Our target was a DUF2922 domain-containing protein from Gemella, possibly just one domain of it, with this sequence: MEKKLNIYFTTDNKKTYHITLSFPKDDLSKSTVEAVAKKIVDTKVLNNDKHTLTGFKKATYTTREVSELQ

The site combined a helix, the edge of a beta sheet and the neighbouring loops. Facing it was a nanobody of 126 residues, numbered here sequentially and not by an antibody scheme, which started as: EVQLVESGGGLVQPGGSLRLSCAASGFSLSKYHAIHWVRRAPGKGEELVARISVKYGTTYYADSVKGRFTISADISKNTAYLQMNSLRVEDTAVYYCARSFDLGEFFGLHFGIDHWGQGTLVTVSS

Backbone model:
């Protein structure tokens, strides 16, 4: 089963920006992911000449499952 | 643009050694990112083999490779390495260099990988 974590941010140009991470830790709470997102915003590690991240918007898990037919 | 380029794979006999290299560009190994080595064996899923955080001076190894593999980095070359000793047939896999956020205080929160290299094949057989 493949699982990915999506973190959505608000930006200074009123758009939504997101990142997608592979191998996420299981059972992450919203409050935990929000705290990490705030650190990403504060360190400016994802800011560029097209946008400045201003806050956390939401986080989702995406899962993909492949089952062998029997 | 972020790039990770692996090299150093090849064919080696059981008990042998290889050193893999991961040349990074578009970011610094010394700031907000850690480097992982991830492997995919034939017919198997992905396994996180090793991780290095240069900024915090920490490493991680999967139990399957502890004592045999060593991850390191050369900041002047912006390159990470995986020294693989005492190789076994079960170490046969494609080895990927990968990047994750490295935010220190959230060390127990391994959030996953945001960039992957192309992979380098390691084959251990007689």
């Amino acid at each position: 089963m493949e699982k990915k974590l999506n973190i959505y941010f608000t930006t200074d140009n009123k758009k939504t920006y997101h990142i997608t991470l592979s191998f996420p830790k299981d059972d992450l709470s919203k409050s935990t992911v929000e705290a990490v997102a705030k650190k990403i915003v504060d360190t400016k590690v994802l800011n560029n000449d097209k946008h400045t991240l201003t806050g956390f918007k939401k986080a989702t898990y995406t899962t993909r499952e492949v089952s062998e037919l029997q | 643009e972020v790039q990770l380029v692996e090299s150093g794979g090849g064919l080696v006999q059981p008990g042998g050694s290889l050193r893999l290299s991961c040349a990074a560009s578009g970011f610094s190994l010394s700031k907000y990112h850690a480097i992982h080595w991830v492997r995919r064996a034939p017919g198997k899923g992905e396994e996180l083999v090793a991780r290095i955080s240069v900024k915090y001076g920490t490493t991680y190894y999967a139990d399957s490779v502890k004592g045999r593999f060593t991850i390191s980095a050369d900041i002047s070359k912006n390159t990470a390495y995986l020294q693989m000793n005492s190789l076994r047939v079960e170490d046969t896999a494609v080895y990927y260099c990968a990047r994750s956020f490295d935010l220190g205080e959230f060390f127990g929160l391994h959030f996953g990988i945001d960039h992957w290299g192309q992979g380098t094949l390691v084959t251990v057989s007689s």

On the target, the helix presented V36, K39, I40 and T43, followed by V45 and L46 in a loop. The strands supplied L5, I19, L21 and S22, and another loop carried F23, P24, K25 and L28. The nanobody covered most of this surface with CDR3, helped by Y32 in CDR1 and by framework residues around target F23. Each variant was made from the best design up to that point, which I'll call the reference, and compared with it. All structures were modelled, and every effect on binding came from a computed interface score, with nothing measured.

We began in CDR3 with G112S. The binder's glycine only grazed the target stretch from L21 to P24. With serine there, the variant was inferior by the score, and the starting design remained the reference. No reliable pose emerged, so I can only suggest that even a small side chain was awkward so close to the target's backbone.

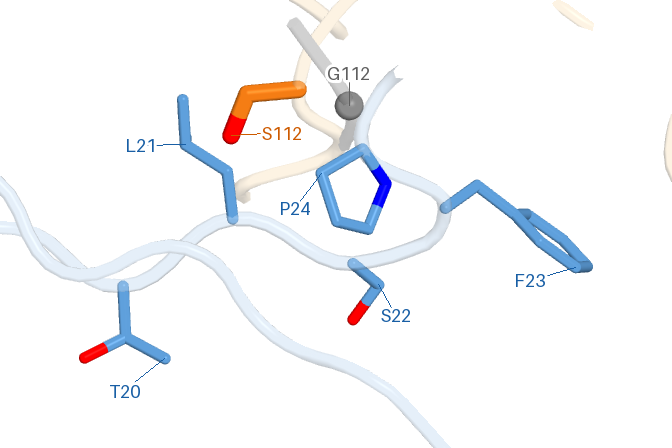
G112S is laid onto the earlier design's pose beside target T20 to P24, with the old residue in gray, the new one in orange and the target's residues in blue. Only one of the repeated predictions is pictured each time, with dashes for its possible hydrogen bonds; the discussion ignores those that don't recur across predictions.

F101Y added a hydroxyl to a CDR3 ring that sat among target I19, L21, I40, V45 and L46. This change was expected to reduce affinity and was set aside. The modelled complex was too uncertain to give contacts. Those neighbours were all aliphatic, however, and a hydroxyl buried among them would probably give up water without finding a hydrogen-bond partner.

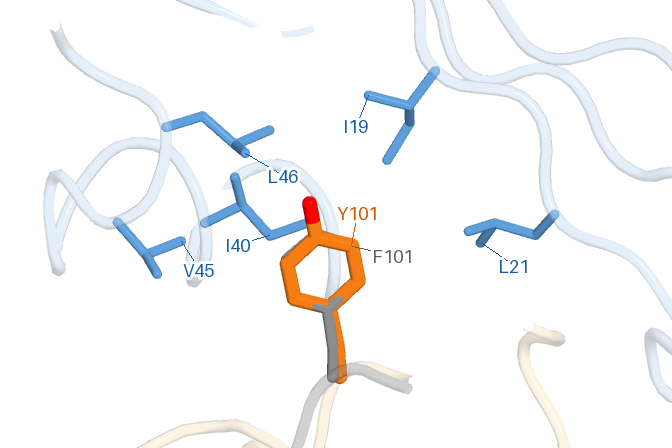
F101Y is shown among target I19, L21, I40, V45 and L46.

F111H exchanged another CDR3 phenylalanine, which lay against target L5, L28 and V36, for a smaller and more polar ring. It came out inferior by the score, leaving the reference as it was. The binder could not be placed with confidence, but a plausible reading is that histidine's nitrogens were a poor match for this greasy patch.

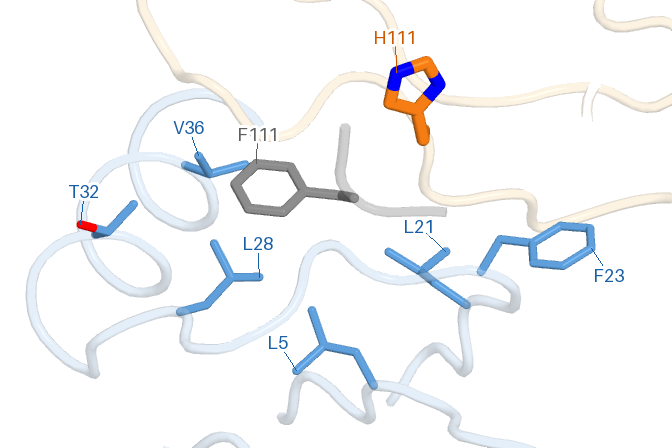
F111H is laid onto the earlier design's pose, near target L5, L28 and V36.

Over in CDR1, H33F replaced a histidine that just brushed target V45. The variant was superior by the score and became the reference. The new phenylalanine rested properly against V45. Valine's side chain offers nothing to a polar partner, so the likely benefit was a fuller nonpolar contact at the rim of the site.

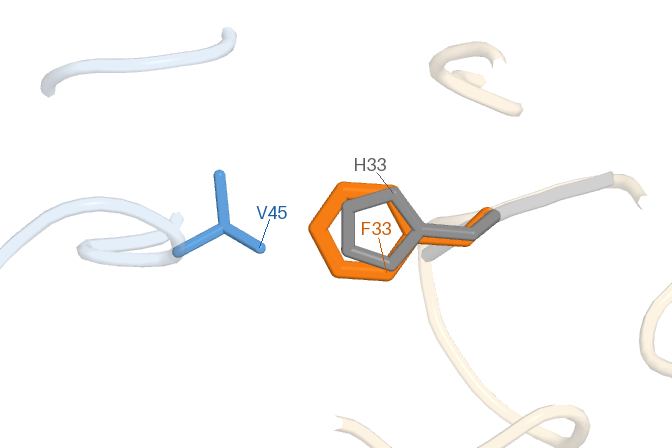
H33F is shown beside target V45.

With F33 in place, F101L put leucine where the binder's ring had touched target I19, L21, I40, V45 and L46. Affinity was expected to fall, and the change was dropped. Leucine still met I40 and V45 but no longer reached I19, L21 or L46. Contacts shifted elsewhere too, including a new backbone hydrogen bond from binder L103 to target K39, but these apparently did not make up for the underfilled pocket.

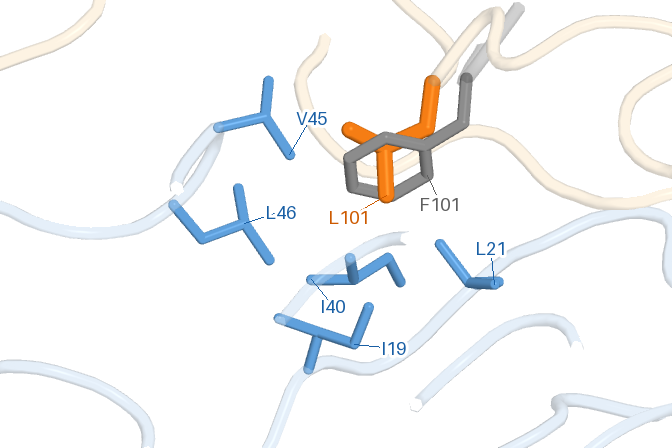
F101L is shown with target I19, L21, I40, V45 and L46.

L103N altered a CDR3 leucine that, in this reference, leaned on K39 of the target helix. The result was far inferior by the score, so leucine stayed. There was no trustworthy pose to inspect. Asparagine is close to leucine in size, which points to polarity as a likely problem: much of a lysine is hydrocarbon, and a short amide would cover that poorly.

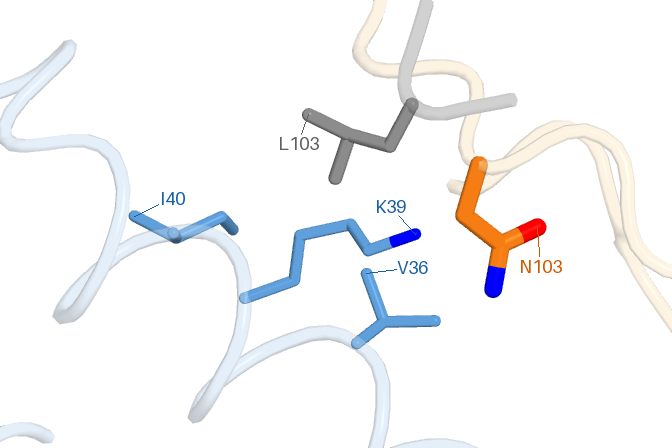
L103N is shown next to target V36, K39 and I40.

F111L swapped a ring for a branched aliphatic chain, at a position where the reference's phenylalanine contacted target V36. This was expected to enhance affinity, and H33F/F111L became the reference. Leucine touched target L5 as well as V36, and binder H110 settled against target K25, although binder F106 lost target A35. Leucine may have fitted between sheet and helix more easily than a flat ring while keeping the spot nonpolar.

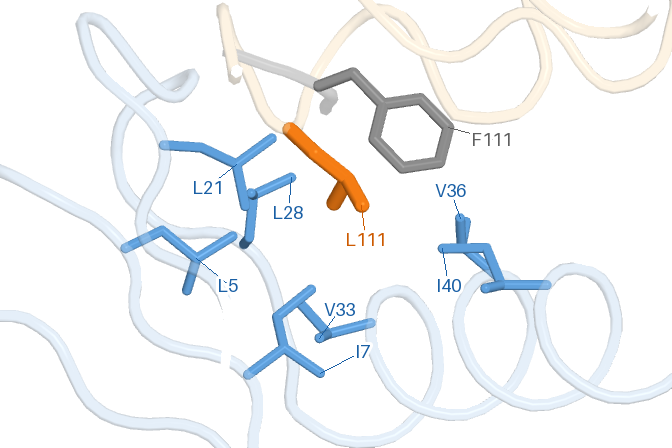
F111L is shown with target residues including L5, L28, V33 and V36.

L103V shortened the binder side chain lying against target K39 while keeping it hydrophobic. By the score it was inferior, and it was not kept. Valine contacted both K39 and I40, so its own contacts did not explain the result. Elsewhere, binder H110 and D114 lost their packing against target K25 and L21, respectively. Perhaps the loop had to adjust to bring a shorter residue to the helix.

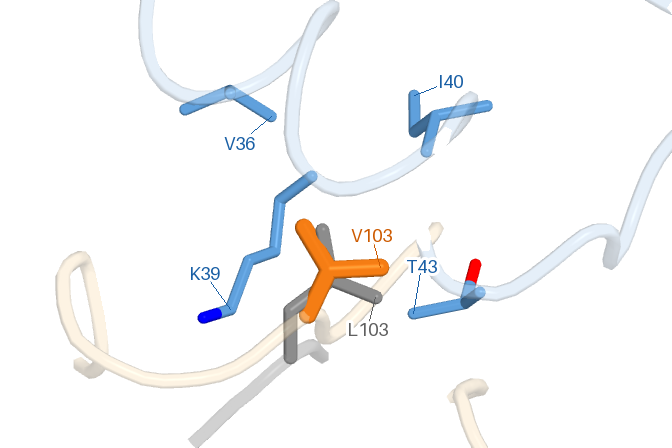
L103V is shown against target V36, K39, I40 and T43.

F101L then came up on the H33F/F111L background, where the ring still touched target I19, L21, I40, V45 and L46. Here it was expected to reduce affinity sharply, and the reference held. This variant gave no dependable pose, though the outcome was consistent with leucine being too small to span that pocket.

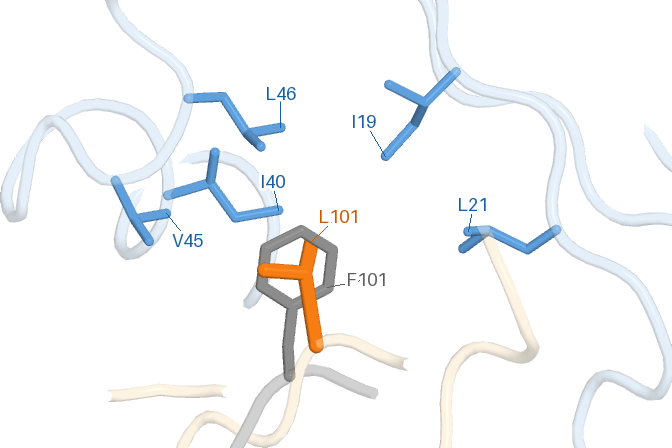
F101L is drawn amid target I19, L21, I40, V45 and L46.

I113N changed a CDR3 residue whose backbone was hydrogen-bonded to the backbone of target S22. The variant proved inferior by the score and was discarded. Asparagine kept that bond, while binder L111 traded target L5 for L28 and binder F107 lost target A35. Isoleucine favors an extended backbone more than asparagine does, so it may have helped hold this part of the loop in shape.

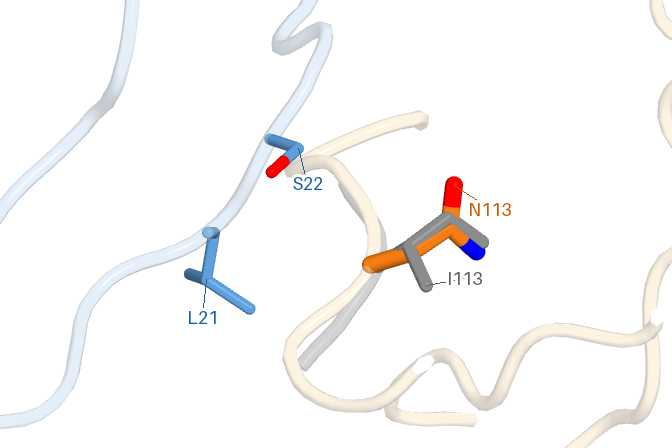
I113N is shown alongside target L21 and S22.

L103Y placed a large ring bearing a hydroxyl where the binder's leucine rested on target K39. It was superior by the score, making H33F/L103Y/F111L the reference. Tyrosine lay along target V36, K39, I40 and T43 and formed a hydrogen bond to T43. Binder L111 also gained target V33, while binder F107 let go of A35 and V36. Unlike asparagine or valine, tyrosine seemed long enough to cover successive helical turns and deliver its polar tip to a partner.

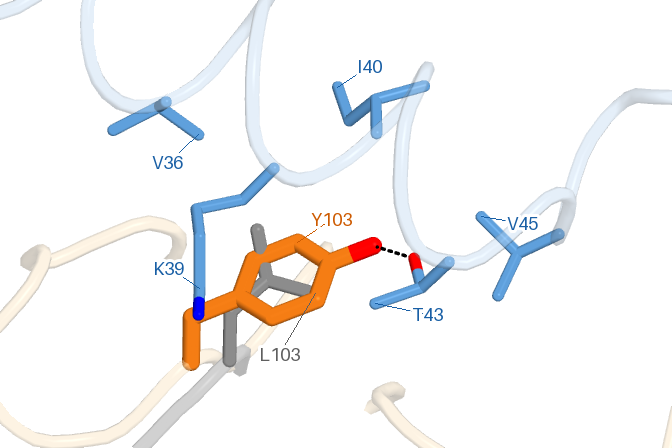
L103Y is shown with target V36, K39, I40, T43 and V45.

G112Y brought the same side chain to the binder glycine that skimmed target L21 through P24. A large reduction in affinity was expected, and the change was rejected. The tyrosine touched target L5, L21 and L28, and hydrogen-bonded to target Y61 and the backbone of D26. But the pose moved: binder F101 lost target L21, and binder H110 lost both its backbone bond and its packing with target K25. The new contacts apparently came at the price of more valuable ones.

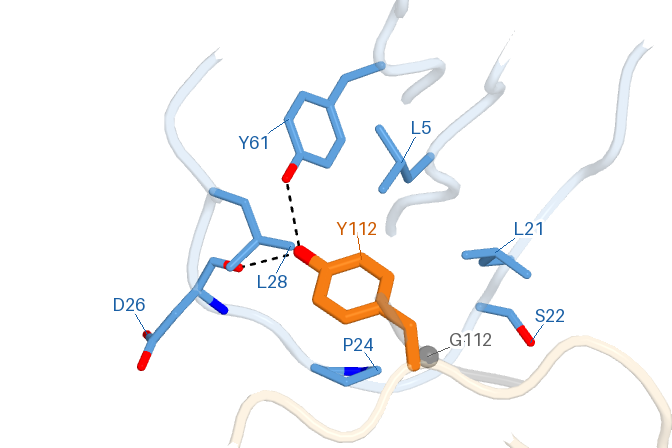
G112Y is shown with target residues including L5, L21, D26, L28 and Y61.

F101L was next paired with Y103, again replacing the ring that contacted target I19, L21, I40, V45 and L46. The variant was far inferior by the score, and phenylalanine was retained. Leucine held on only to I40. A salt bridge appeared between binder E105 and target K39, but binder L111 lost target V33 and binder W116 lost its hydrogen bond to target S22. I would infer that an exposed charge pair could not replace a well-filled hydrophobic pocket.

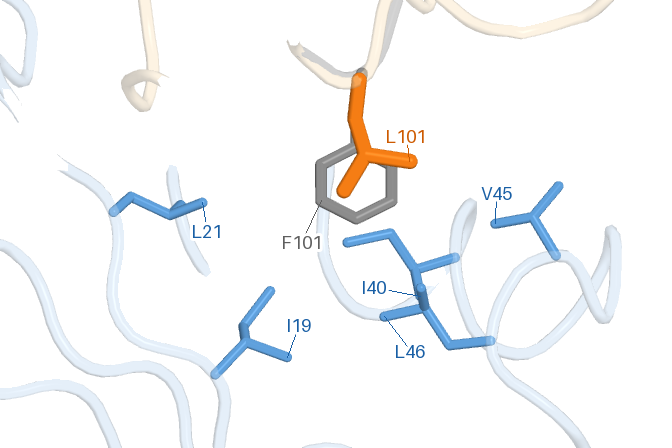
F101L appears with target I19, L21, I40, V45 and L46 around it.

G112I put a branched, nonpolar residue in place of the glycine lying lightly against target L21 to P24. The expected affinity dropped steeply, so the reference stood. Isoleucine met target L21 and P24, and binder I113 gained target F23. However, the backbone bond between binder H110 and target K25 disappeared, and binder Y103 and L111 lost target V36 and L5, respectively. The added bulk probably wedged the loop away from its seat.

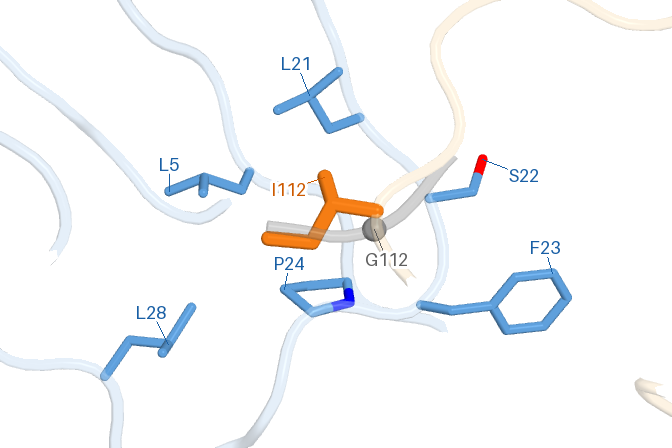
G112I is shown near target L5, L21 to P24, and L28.

I113N was also tried on the reference containing Y103, where the isoleucine still paired backbone to backbone with target S22. It was expected to reduce affinity and was not carried forward. The bond again survived, and binder L111 again shifted toward target L28, this time giving up V33. That repetition suggested an indirect effect, with the side chain at 113 influencing how its neighbours sat.

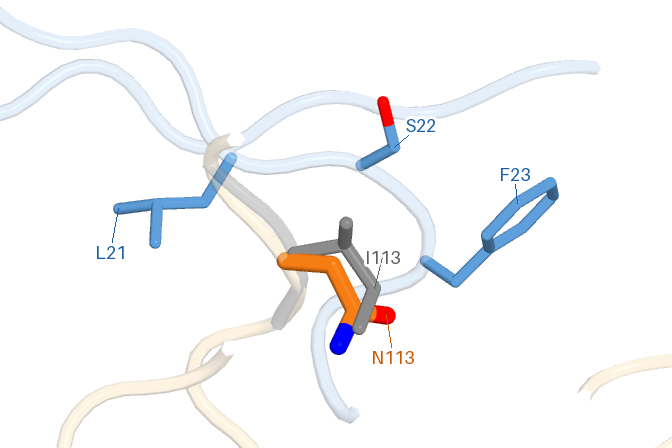
I113N is shown beside target L21, S22 and F23.

L111Y replaced the binder leucine nestled against target L5, V33 and V36. Tyrosine was inferior by the score, and leucine kept its place. The new ring contacted target K25 instead of that hydrophobic cluster, while binder Y103 lost target V36 and binder D114 lost target L21. It was probably too long and too polar at its tip for the recess that leucine had occupied.

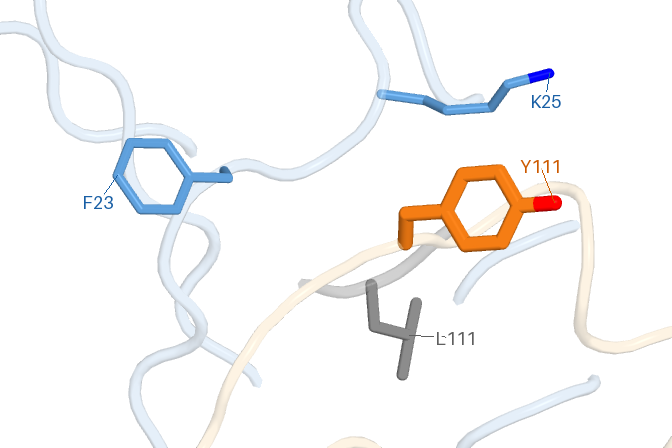
L111Y is shown near target F23 and K25, with the old binder laid onto the new pose.

G112H introduced a polar ring where the binder's glycine made only glancing contact with target L21 to P24. By the score this was far inferior, and the reference did not change. The pose was too uncertain to interpret, although crowding would fit what the other substitutions here had shown.

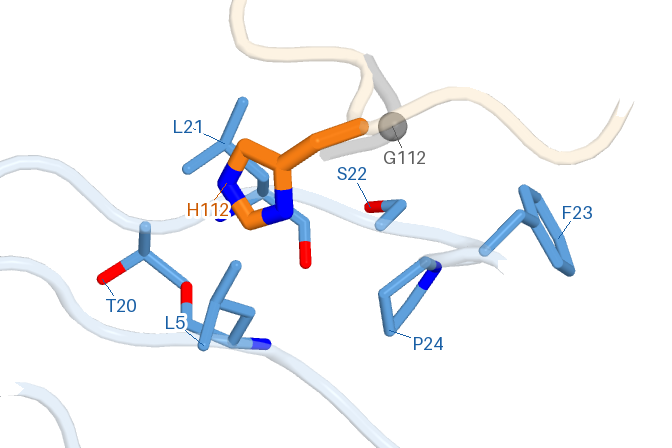
G112H is laid onto the earlier design's pose, beside target L5 and T20 to P24.

G112W gave that same glycine position, at the fringe of target L21 to P24, the largest side chain available. It was expected to reduce affinity greatly and was left behind. Tryptophan reached widely, to target L5, I7, L21, L28, V33 and V36. Yet binder H110 lost its backbone bond to target K25, and binder Y103 and L111 lost target V36 and L5, respectively. The ring seemed to compete with its own neighbours, a reminder to judge a residue by what happens to the whole interface.

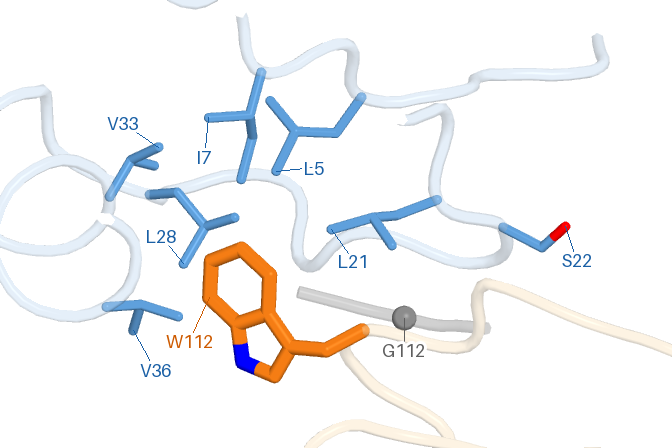
G112W is shown among target L5, I7, L21, L28, V33 and V36.

R99L removed a charge at the base of CDR3, where the arginine had scarcely any contact with target L46. The variant was far inferior by the score, so arginine remained. No reliable pose was obtained, and so slight a contact did not explain so large a loss. The arginine may have supported the loop's own structure.

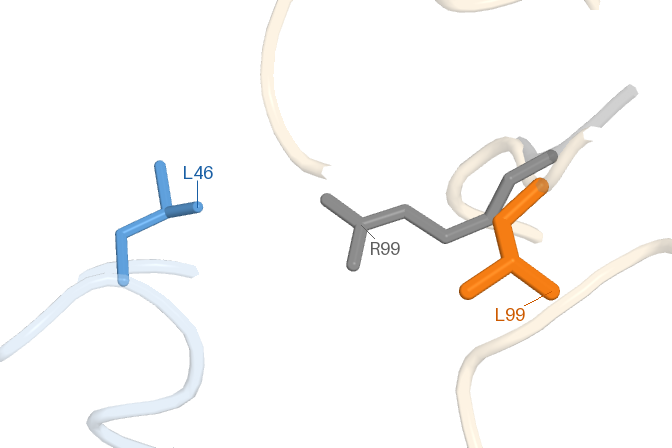
R99L is shown near target L46.

The best design overall was therefore H33F/L103Y/F111L. It was far superior to the start by the score, its interface was predicted with confidence, and its sequence was: EVQLVESGGGLVQPGGSLRLSCAASGFSLSKYFAIHWVRRAPGKGEELVARISVKYGTTYYADSVKGRFTISADISKNTAYLQMNSLRVEDTAVYYCARSFDYGEFFGLHLGIDHWGQGTLVTVSS

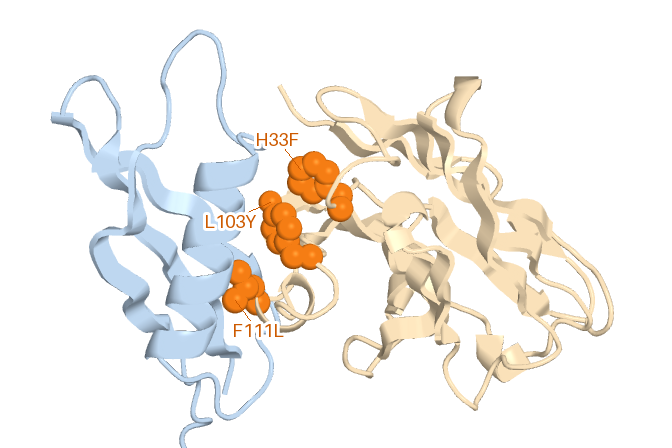
The whole final complex is shown with the target in pale blue, the binder in pale orange and the side chains that differ from the start as orange spheres.

So what did this target want from a binder? The predictions favored hydrophobic side chains sized to each part of the site. Binder position 101 did best with phenylalanine, spanning from target I19 and L21 across to I40, V45 and L46. Position 111 preferred a compact leucine against target L5, V33 and V36. Position 103 favored tyrosine, with its ring along the helix and a hydrogen bond to target T43, and position 33 favored phenylalanine over histidine beside target V45.

The predictions also favored close backbone pairing, from binder H110 to target K25 and from binder I113 to target S22, with glycine at 112 and isoleucine preferred to asparagine at 113. On the binder, they argued against every side chain tried at 112, a smaller or hydroxylated residue at 101, short residues at 103, polar rings at 111, and replacing R99 with leucine. Extra contacts were favored only when the backbone pairing and the filled pocket around F101 survived them.